Client: A loop tyrosine on my target hydrogen-bonds to the framework backbone of my nanobody in the starting model. The target is a RelE/ParE family toxin from a type II toxin-antitoxin system of the Bacteroidota/Chlorobiota group.

Target sequence: MDESKSLVVEYTSKSLNNALEISSYLRNRFSQKEVDTFYQALSEFEKIINHYPKLYKESKRLKIRRAVLSKVLSVYYRITKNKIVIIAILDNRWDESNKIQK

Starting nanobody: QVQLVETGGGLVQAGGSLRLSCAASGNVSSFLFVGWYRQAPGKQRELVAAIVSDGSTGYADSVQGRFTISRDNAKNAVYLQMNSLTPEDTAVYFCNALVPSDRNYFGQDKYWGQGTQVTVSS

Consultant: That is target Tyr52, numbering sequentially along each chain rather than by an antibody scheme. Every structure and binding effect here is a computational judgement, not a measurement. Mutations are always in the binder, and the partners they touch are the target's. Each design is built on and compared with the best so far, the reference.

Client: Take Leu32→Lys in CDR1 with Phe106→Met in CDR3. Leu32 rests on target Ser70, while Phe106 packs against Phe38, Ala41, Leu69, Ser70 and Leu73. Does binding get better or worse?

Consultant: Much worse, most likely. No reliable bound arrangement emerges, so there are no new contacts to read. Adding a charge or removing a ring from a largely hydrophobic patch could each be responsible.

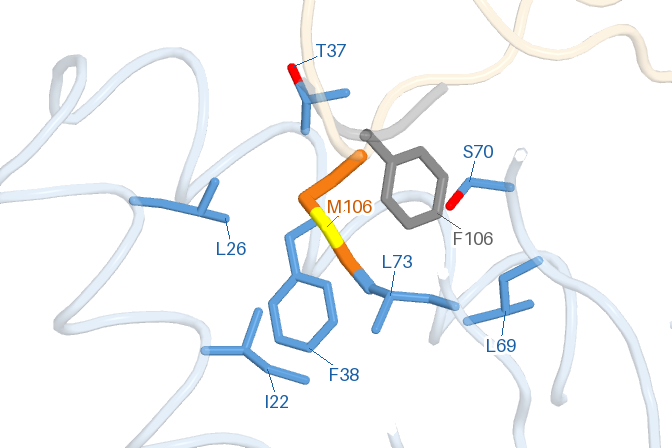
Binder Phe106→Met near target Phe38, Leu69 and Leu73, with the old side chain gray, the new one orange and target residues blue. Each close-up shows one of several predicted models, with close polar atoms joined by dashes; only those that persist from model to model count as bonds in the text.

Client: In CDR3, Ser101 grazes target Lys71, and Tyr105 lies against Tyr25, Leu26 and Phe30. Is Ser101→Ala with Tyr105→Asn deleterious?

Consultant: Yes, it is predicted to be severely deleterious. Ala101 makes a backbone hydrogen bond to Lys71, but Asn105 finds no steady partner. The binder shifts, and its Phe106 loses Phe38, Ala41 and Leu69. A short polar side chain may suit this hydrophobic surface poorly, though either mutation could contribute.

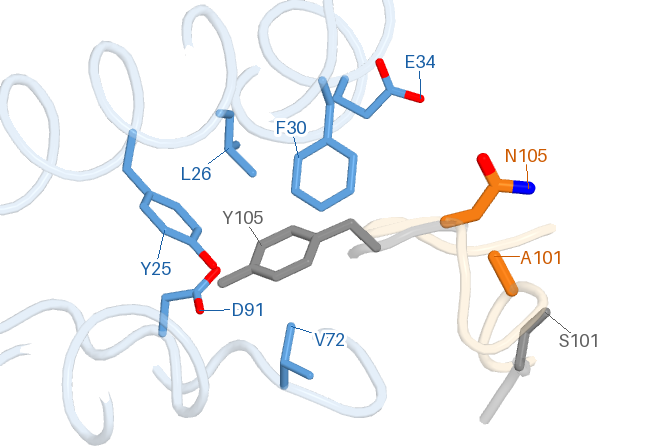
Binder Tyr105→Asn and Ser101→Ala, with target Tyr25, Leu26 and Phe30.

Client: How does binding shift if Tyr105→Lys alone replaces that ring?

Consultant: It isn't expected to shift appreciably. Lys105 packs against target Phe30 and Glu34. Its long carbon chain may stand in for some of the ring's surface, so aromaticity seems dispensable here.

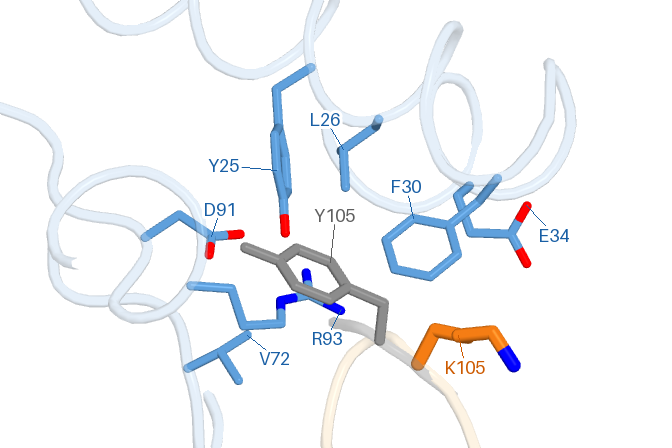
Binder Tyr105→Lys near target Leu26, Phe30 and Glu34.

Client: Ser56 in CDR2 only brushes target Leu55 and Lys57. Say what Ser56→Asp does to the interaction.

Consultant: It loosens the modelled interaction greatly. Yet Asp56 packs on Lys57 and hydrogen-bonds to its backbone, and binder Ala60 gains packing on Tyr52. These contacts don't explain the loss.

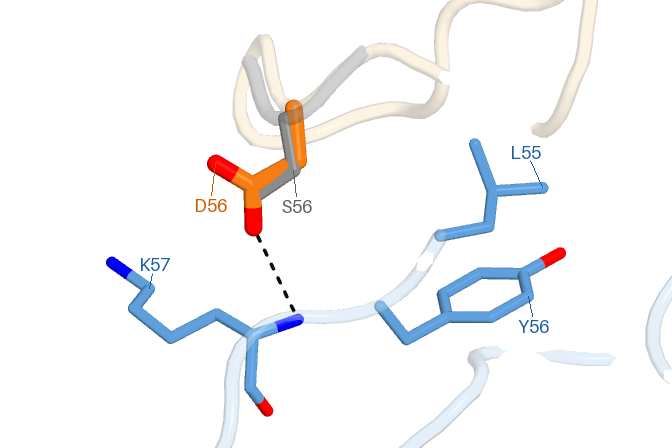
Binder Ser56→Asp beside target Leu55, Tyr56 and Lys57.

Client: Predict the consequence of Ser56→Trp, at the same lightly touching serine.

Consultant: Probably far weaker engagement. Trp56 packs on target Tyr56 and Lys57 and hydrogen-bonds to the Leu55 backbone, while binder Tyr105 gains a hydrogen bond to Asp91. Again the contacts offer no explanation. Since two very different replacements fare badly, I infer that the CDR2 loop prefers a small, neutral residue here.

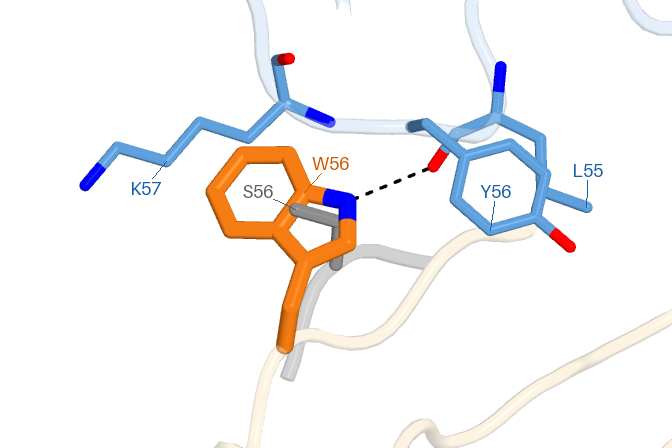
Binder Ser56→Trp beside target Leu55, Tyr56 and Lys57.

Client: Tyr59 in CDR2 skims target Tyr52, and Tyr105 still lies on Tyr25, Leu26 and Phe30. Is Tyr59→Val with Tyr105→Phe likely to hurt?

Consultant: No, it is predicted to help, and this becomes the reference. Val59 still only skims Tyr52. Phe105 packs on Leu26, Phe30, Glu34 and Thr37, while binder Phe106 gives up Phe38 and Leu69. Dropping the hydroxyl may let the ring settle differently, but neither mutation can take the credit alone.

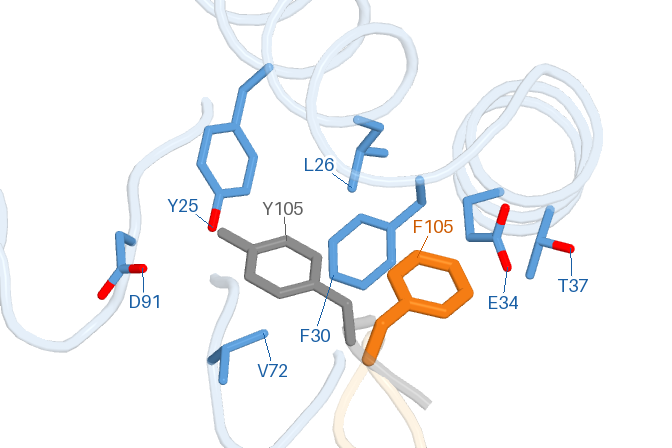
Binder Tyr105→Phe among target Leu26, Phe30, Glu34 and Thr37.

Client: Phe105 now has those partners, and Gln108 in CDR3 touches target Ser70 and hydrogen-bonds to the Leu69 backbone. Better or worse with Phe105→Pro and Gln108→Ile?

Consultant: Most likely neither. Pro105 packs on Lys71 and Val72, with its backbone hydrogen-bonding to both and to Ser70. Ile108 meets Ala41 and Glu44, and binder Asp102 loses its salt bridge to Lys71. The loop seems to trade one set of contacts for a comparable one.

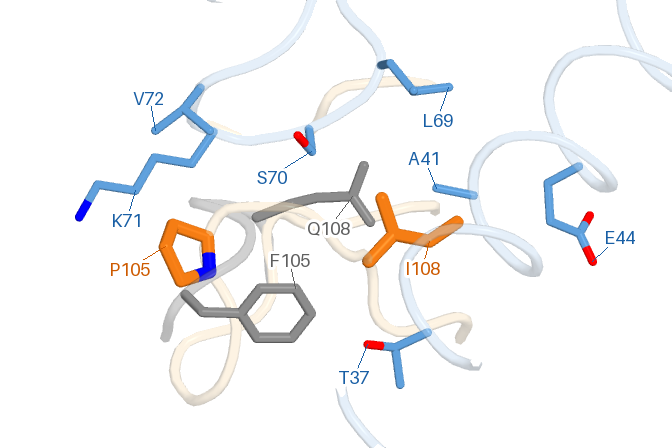
Binder Phe105→Pro and Gln108→Ile, with target Ala41, Glu44, Ser70, Lys71 and Val72.

Client: Val59 hardly reaches target Tyr52. Is Val59→Ile deleterious?

Consultant: No, it is predicted to be neutral. Ile59 is just as marginal a contact, so the extra carbon probably has little to press against.

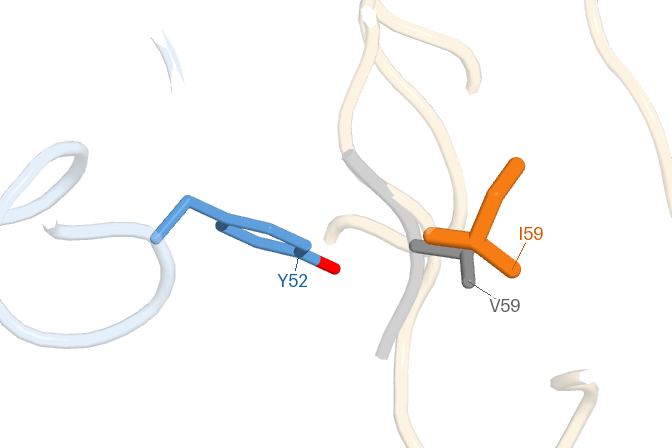
Binder Val59→Ile near target Tyr52.

Client: Asp54 in CDR2 packs on and hydrogen-bonds with target Lys57, and Gly107 in CDR3 shares a backbone hydrogen bond with Lys71. How does binding shift with Asp54→Tyr and Gly107→Gln?

Consultant: The prediction hardly moves, although the binder repositions. Tyr54 only grazes Lys57, and Gln107 rests on Thr37. Binder Leu32 gains Leu69 and binder Phe33 gains Leu55, while several CDR3 contacts disappear. Gains and losses may cancel.

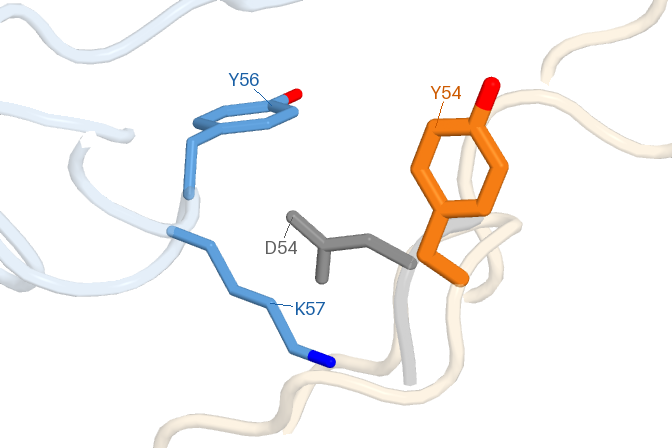
Binder Asp54→Tyr beside target Tyr56 and Lys57.

Client: Val52 in CDR2 packs against target Leu55 and Tyr56, and Gly107 has its backbone bond to Lys71. Say what Val52→Leu with Gly107→Asn does.

Consultant: It is expected to loosen the interaction drastically, and no trustworthy complex forms. Since position 107 accepts glutamine in another pairing, I suspect that the longer leucine crowds a snug spot, but asparagine isn't cleared.

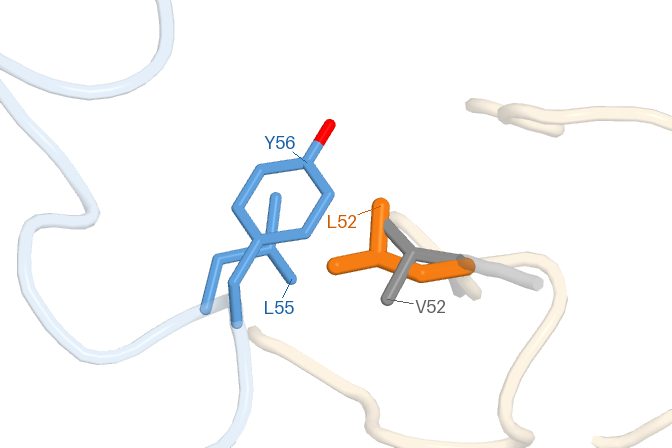
Binder Val52→Leu, laid onto the earlier design's pose, beside target Leu55 and Tyr56.

Client: Phe106 currently touches target Ala41, Ser70 and Leu73, and its backbone hydrogen-bonds to Ser70. Predict the consequence of Phe106→Tyr.

Consultant: Probably stronger engagement, and this is the new reference. The binder shifts, and Tyr106 packs among Ile22, Tyr25, Leu26, Phe38, Val72, Leu73 and Asp91, hydrogen-bonding to Asp91. Tyrosine plausibly suits this pocket because its ring covers the hydrophobic walls while its hydroxyl satisfies the acid. Binder Phe105 leaves Leu26, and binder Leu32 and Leu47 gain Leu69 and His51, respectively.

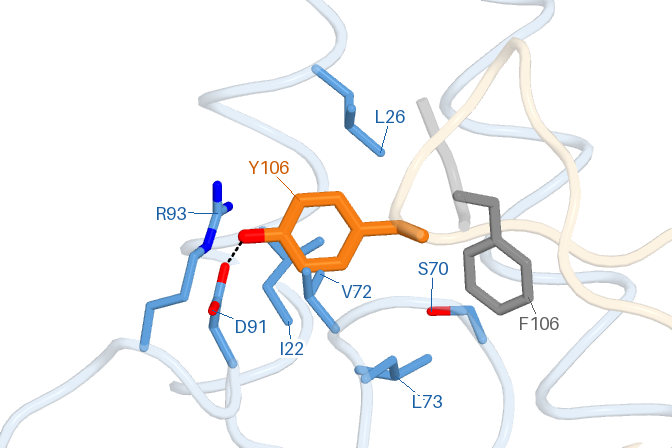
Binder Phe106→Tyr among target Ile22, Leu26, Val72, Leu73 and Asp91.

Client: Gly107 now lies only loosely against target Thr37, Leu69 and Ser70. Is Gly107→Ala likely to hurt?

Consultant: No, the predicted interaction stays about the same. Ala107 packs on Thr37 and binder Asn104 gains a hydrogen bond to it, while binder Asp54 loses its hydrogen bonds to Lys57. There seems to be room for a methyl group, but no net reward.

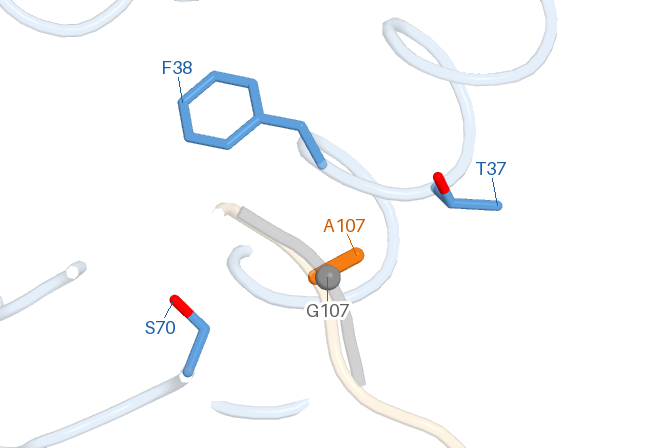
Binder Gly107→Ala near target Thr37, Phe38 and Ser70.

Client: Asp102 in CDR3 forms a salt bridge with target Lys71. Better or worse with Asp102→Glu?

Consultant: Most likely neither. Glu102 keeps the bridge, presumably because the flexible lysine accommodates either length of acid.

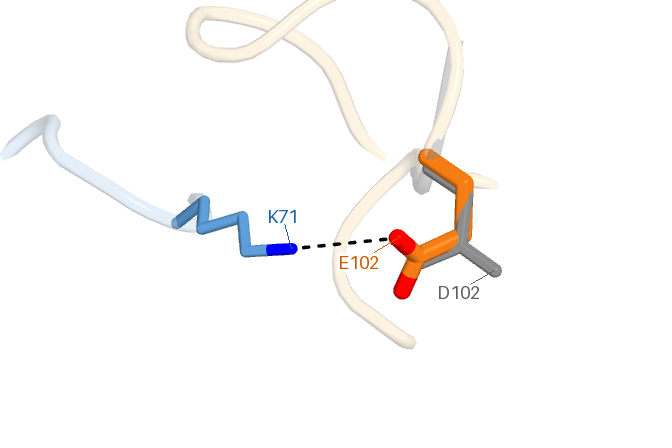
Binder Asp102→Glu beside target Lys71.

Client: Is Asp102→Phe, at that same salt bridge, deleterious?

Consultant: No, it too is predicted to be neutral, even though Phe102 has no lasting target contact. The bridge apparently contributes little, as is common when charges are exposed to water.

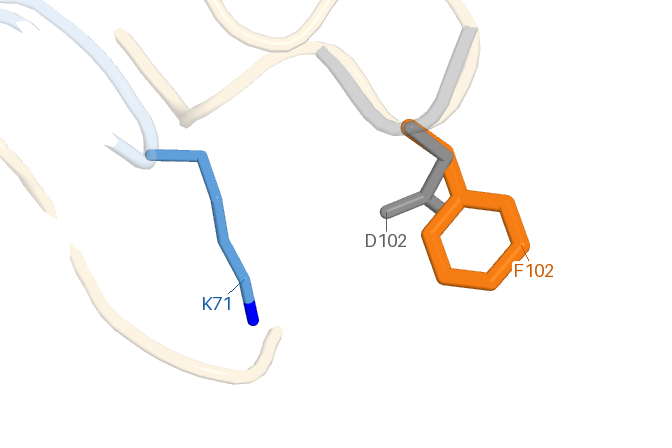
Binder Asp102→Phe beside target Lys71.

Client: Leu32 now packs on target Val68, Leu69 and Ser70, and Ser101 grazes Lys71. How does binding shift with Leu32→Trp and Ser101→Arg?

Consultant: Predicted binding shifts sharply downward. Trp32 keeps those partners and adds Lys71, and Arg101 reaches Thr37. However, binder Asp54 loses its hydrogen bonds to Lys57, and binder Asn104 loses its bond to the Glu34 backbone. The added bulk may disturb the fit, though I can't say which mutation is responsible.

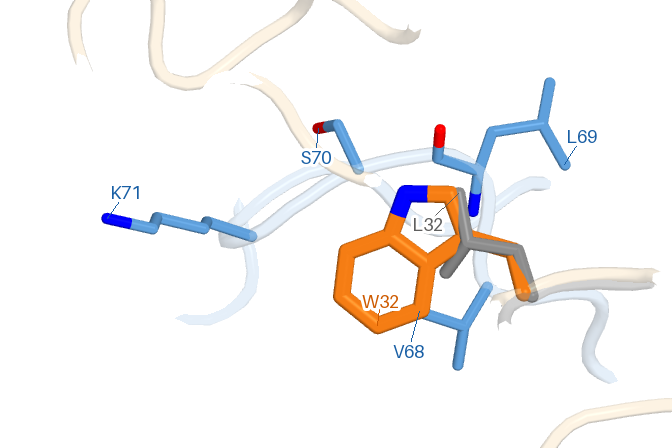
Binder Leu32→Trp against target Val68, Leu69, Ser70 and Lys71.

Client: Leu98 in CDR3 brushes target Glu44 and Ile48, and Tyr106 fills the pocket by Asp91. Say what Leu98→Val with Tyr106→Thr does.

Consultant: It loosens the computed interaction greatly. Val98 has no steady partner, and Thr106 retains only Leu73. Binder Leu32 and Leu47 also lose Leu69 and His51. Emptying the pocket is the likeliest cause, although Val98 may contribute.

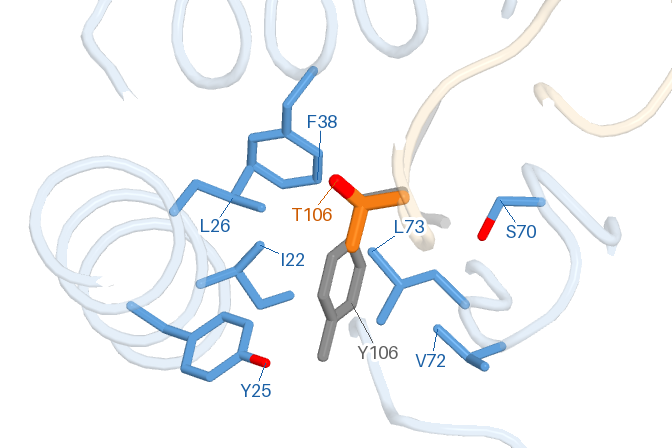
Binder Tyr106→Thr near target Ile22, Tyr25, Leu26, Phe38 and Leu73.

Client: Which design is best overall?

Consultant: The one carrying Tyr59→Val, Tyr105→Phe and Phe106→Tyr. It is predicted to bind far better than the start, with a confidently modelled interface.

Final sequence: QVQLVETGGGLVQAGGSLRLSCAASGNVSSFLFVGWYRQAPGKQRELVAAIVSDGSTGVADSVQGRFTISRDNAKNAVYLQMNSLTPEDTAVYFCNALVPSDRNFYGQDKYWGQGTQVTVSS

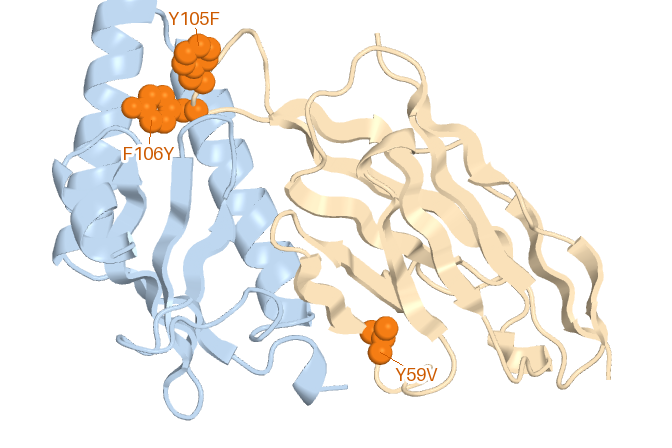
The final complex, with the target pale blue, the binder pale orange and side chains that differ from the start as orange spheres.

Client: What does this target want from a binder?

Consultant: The predictions most clearly favor tyrosine at binder position 106, filling the hydrophobic pocket around target Ile22, Leu26, Phe38 and Leu73 and hydrogen-bonding to Asp91. Beside it, binder Phe105 ends up packing on Lys71 and Val72 and making backbone bonds to that loop, though earlier designs tolerate lysine or proline at 105.

Medium-sized hydrophobic side chains supply further support, with binder Leu32 on target Val68 and Leu69, and binder Val52 on Leu55 and Tyr56. The framework backbone at binder positions 47, 48 and 60 holds target Tyr52. Binder Lys110 pairs with Glu44, although no mutation probes that bridge.

Binder position 102 needs no charge, 107 accepts alanine, and 59 takes valine or isoleucine. The predictions favor keeping Ser56 and avoiding aspartate or tryptophan there. They also argue against methionine or threonine at 106, asparagine at 105, lysine or tryptophan at 32, leucine at 52 and replacing Ser101, though that evidence comes only from paired mutations. Extra contacts alone don't assure better predicted binding.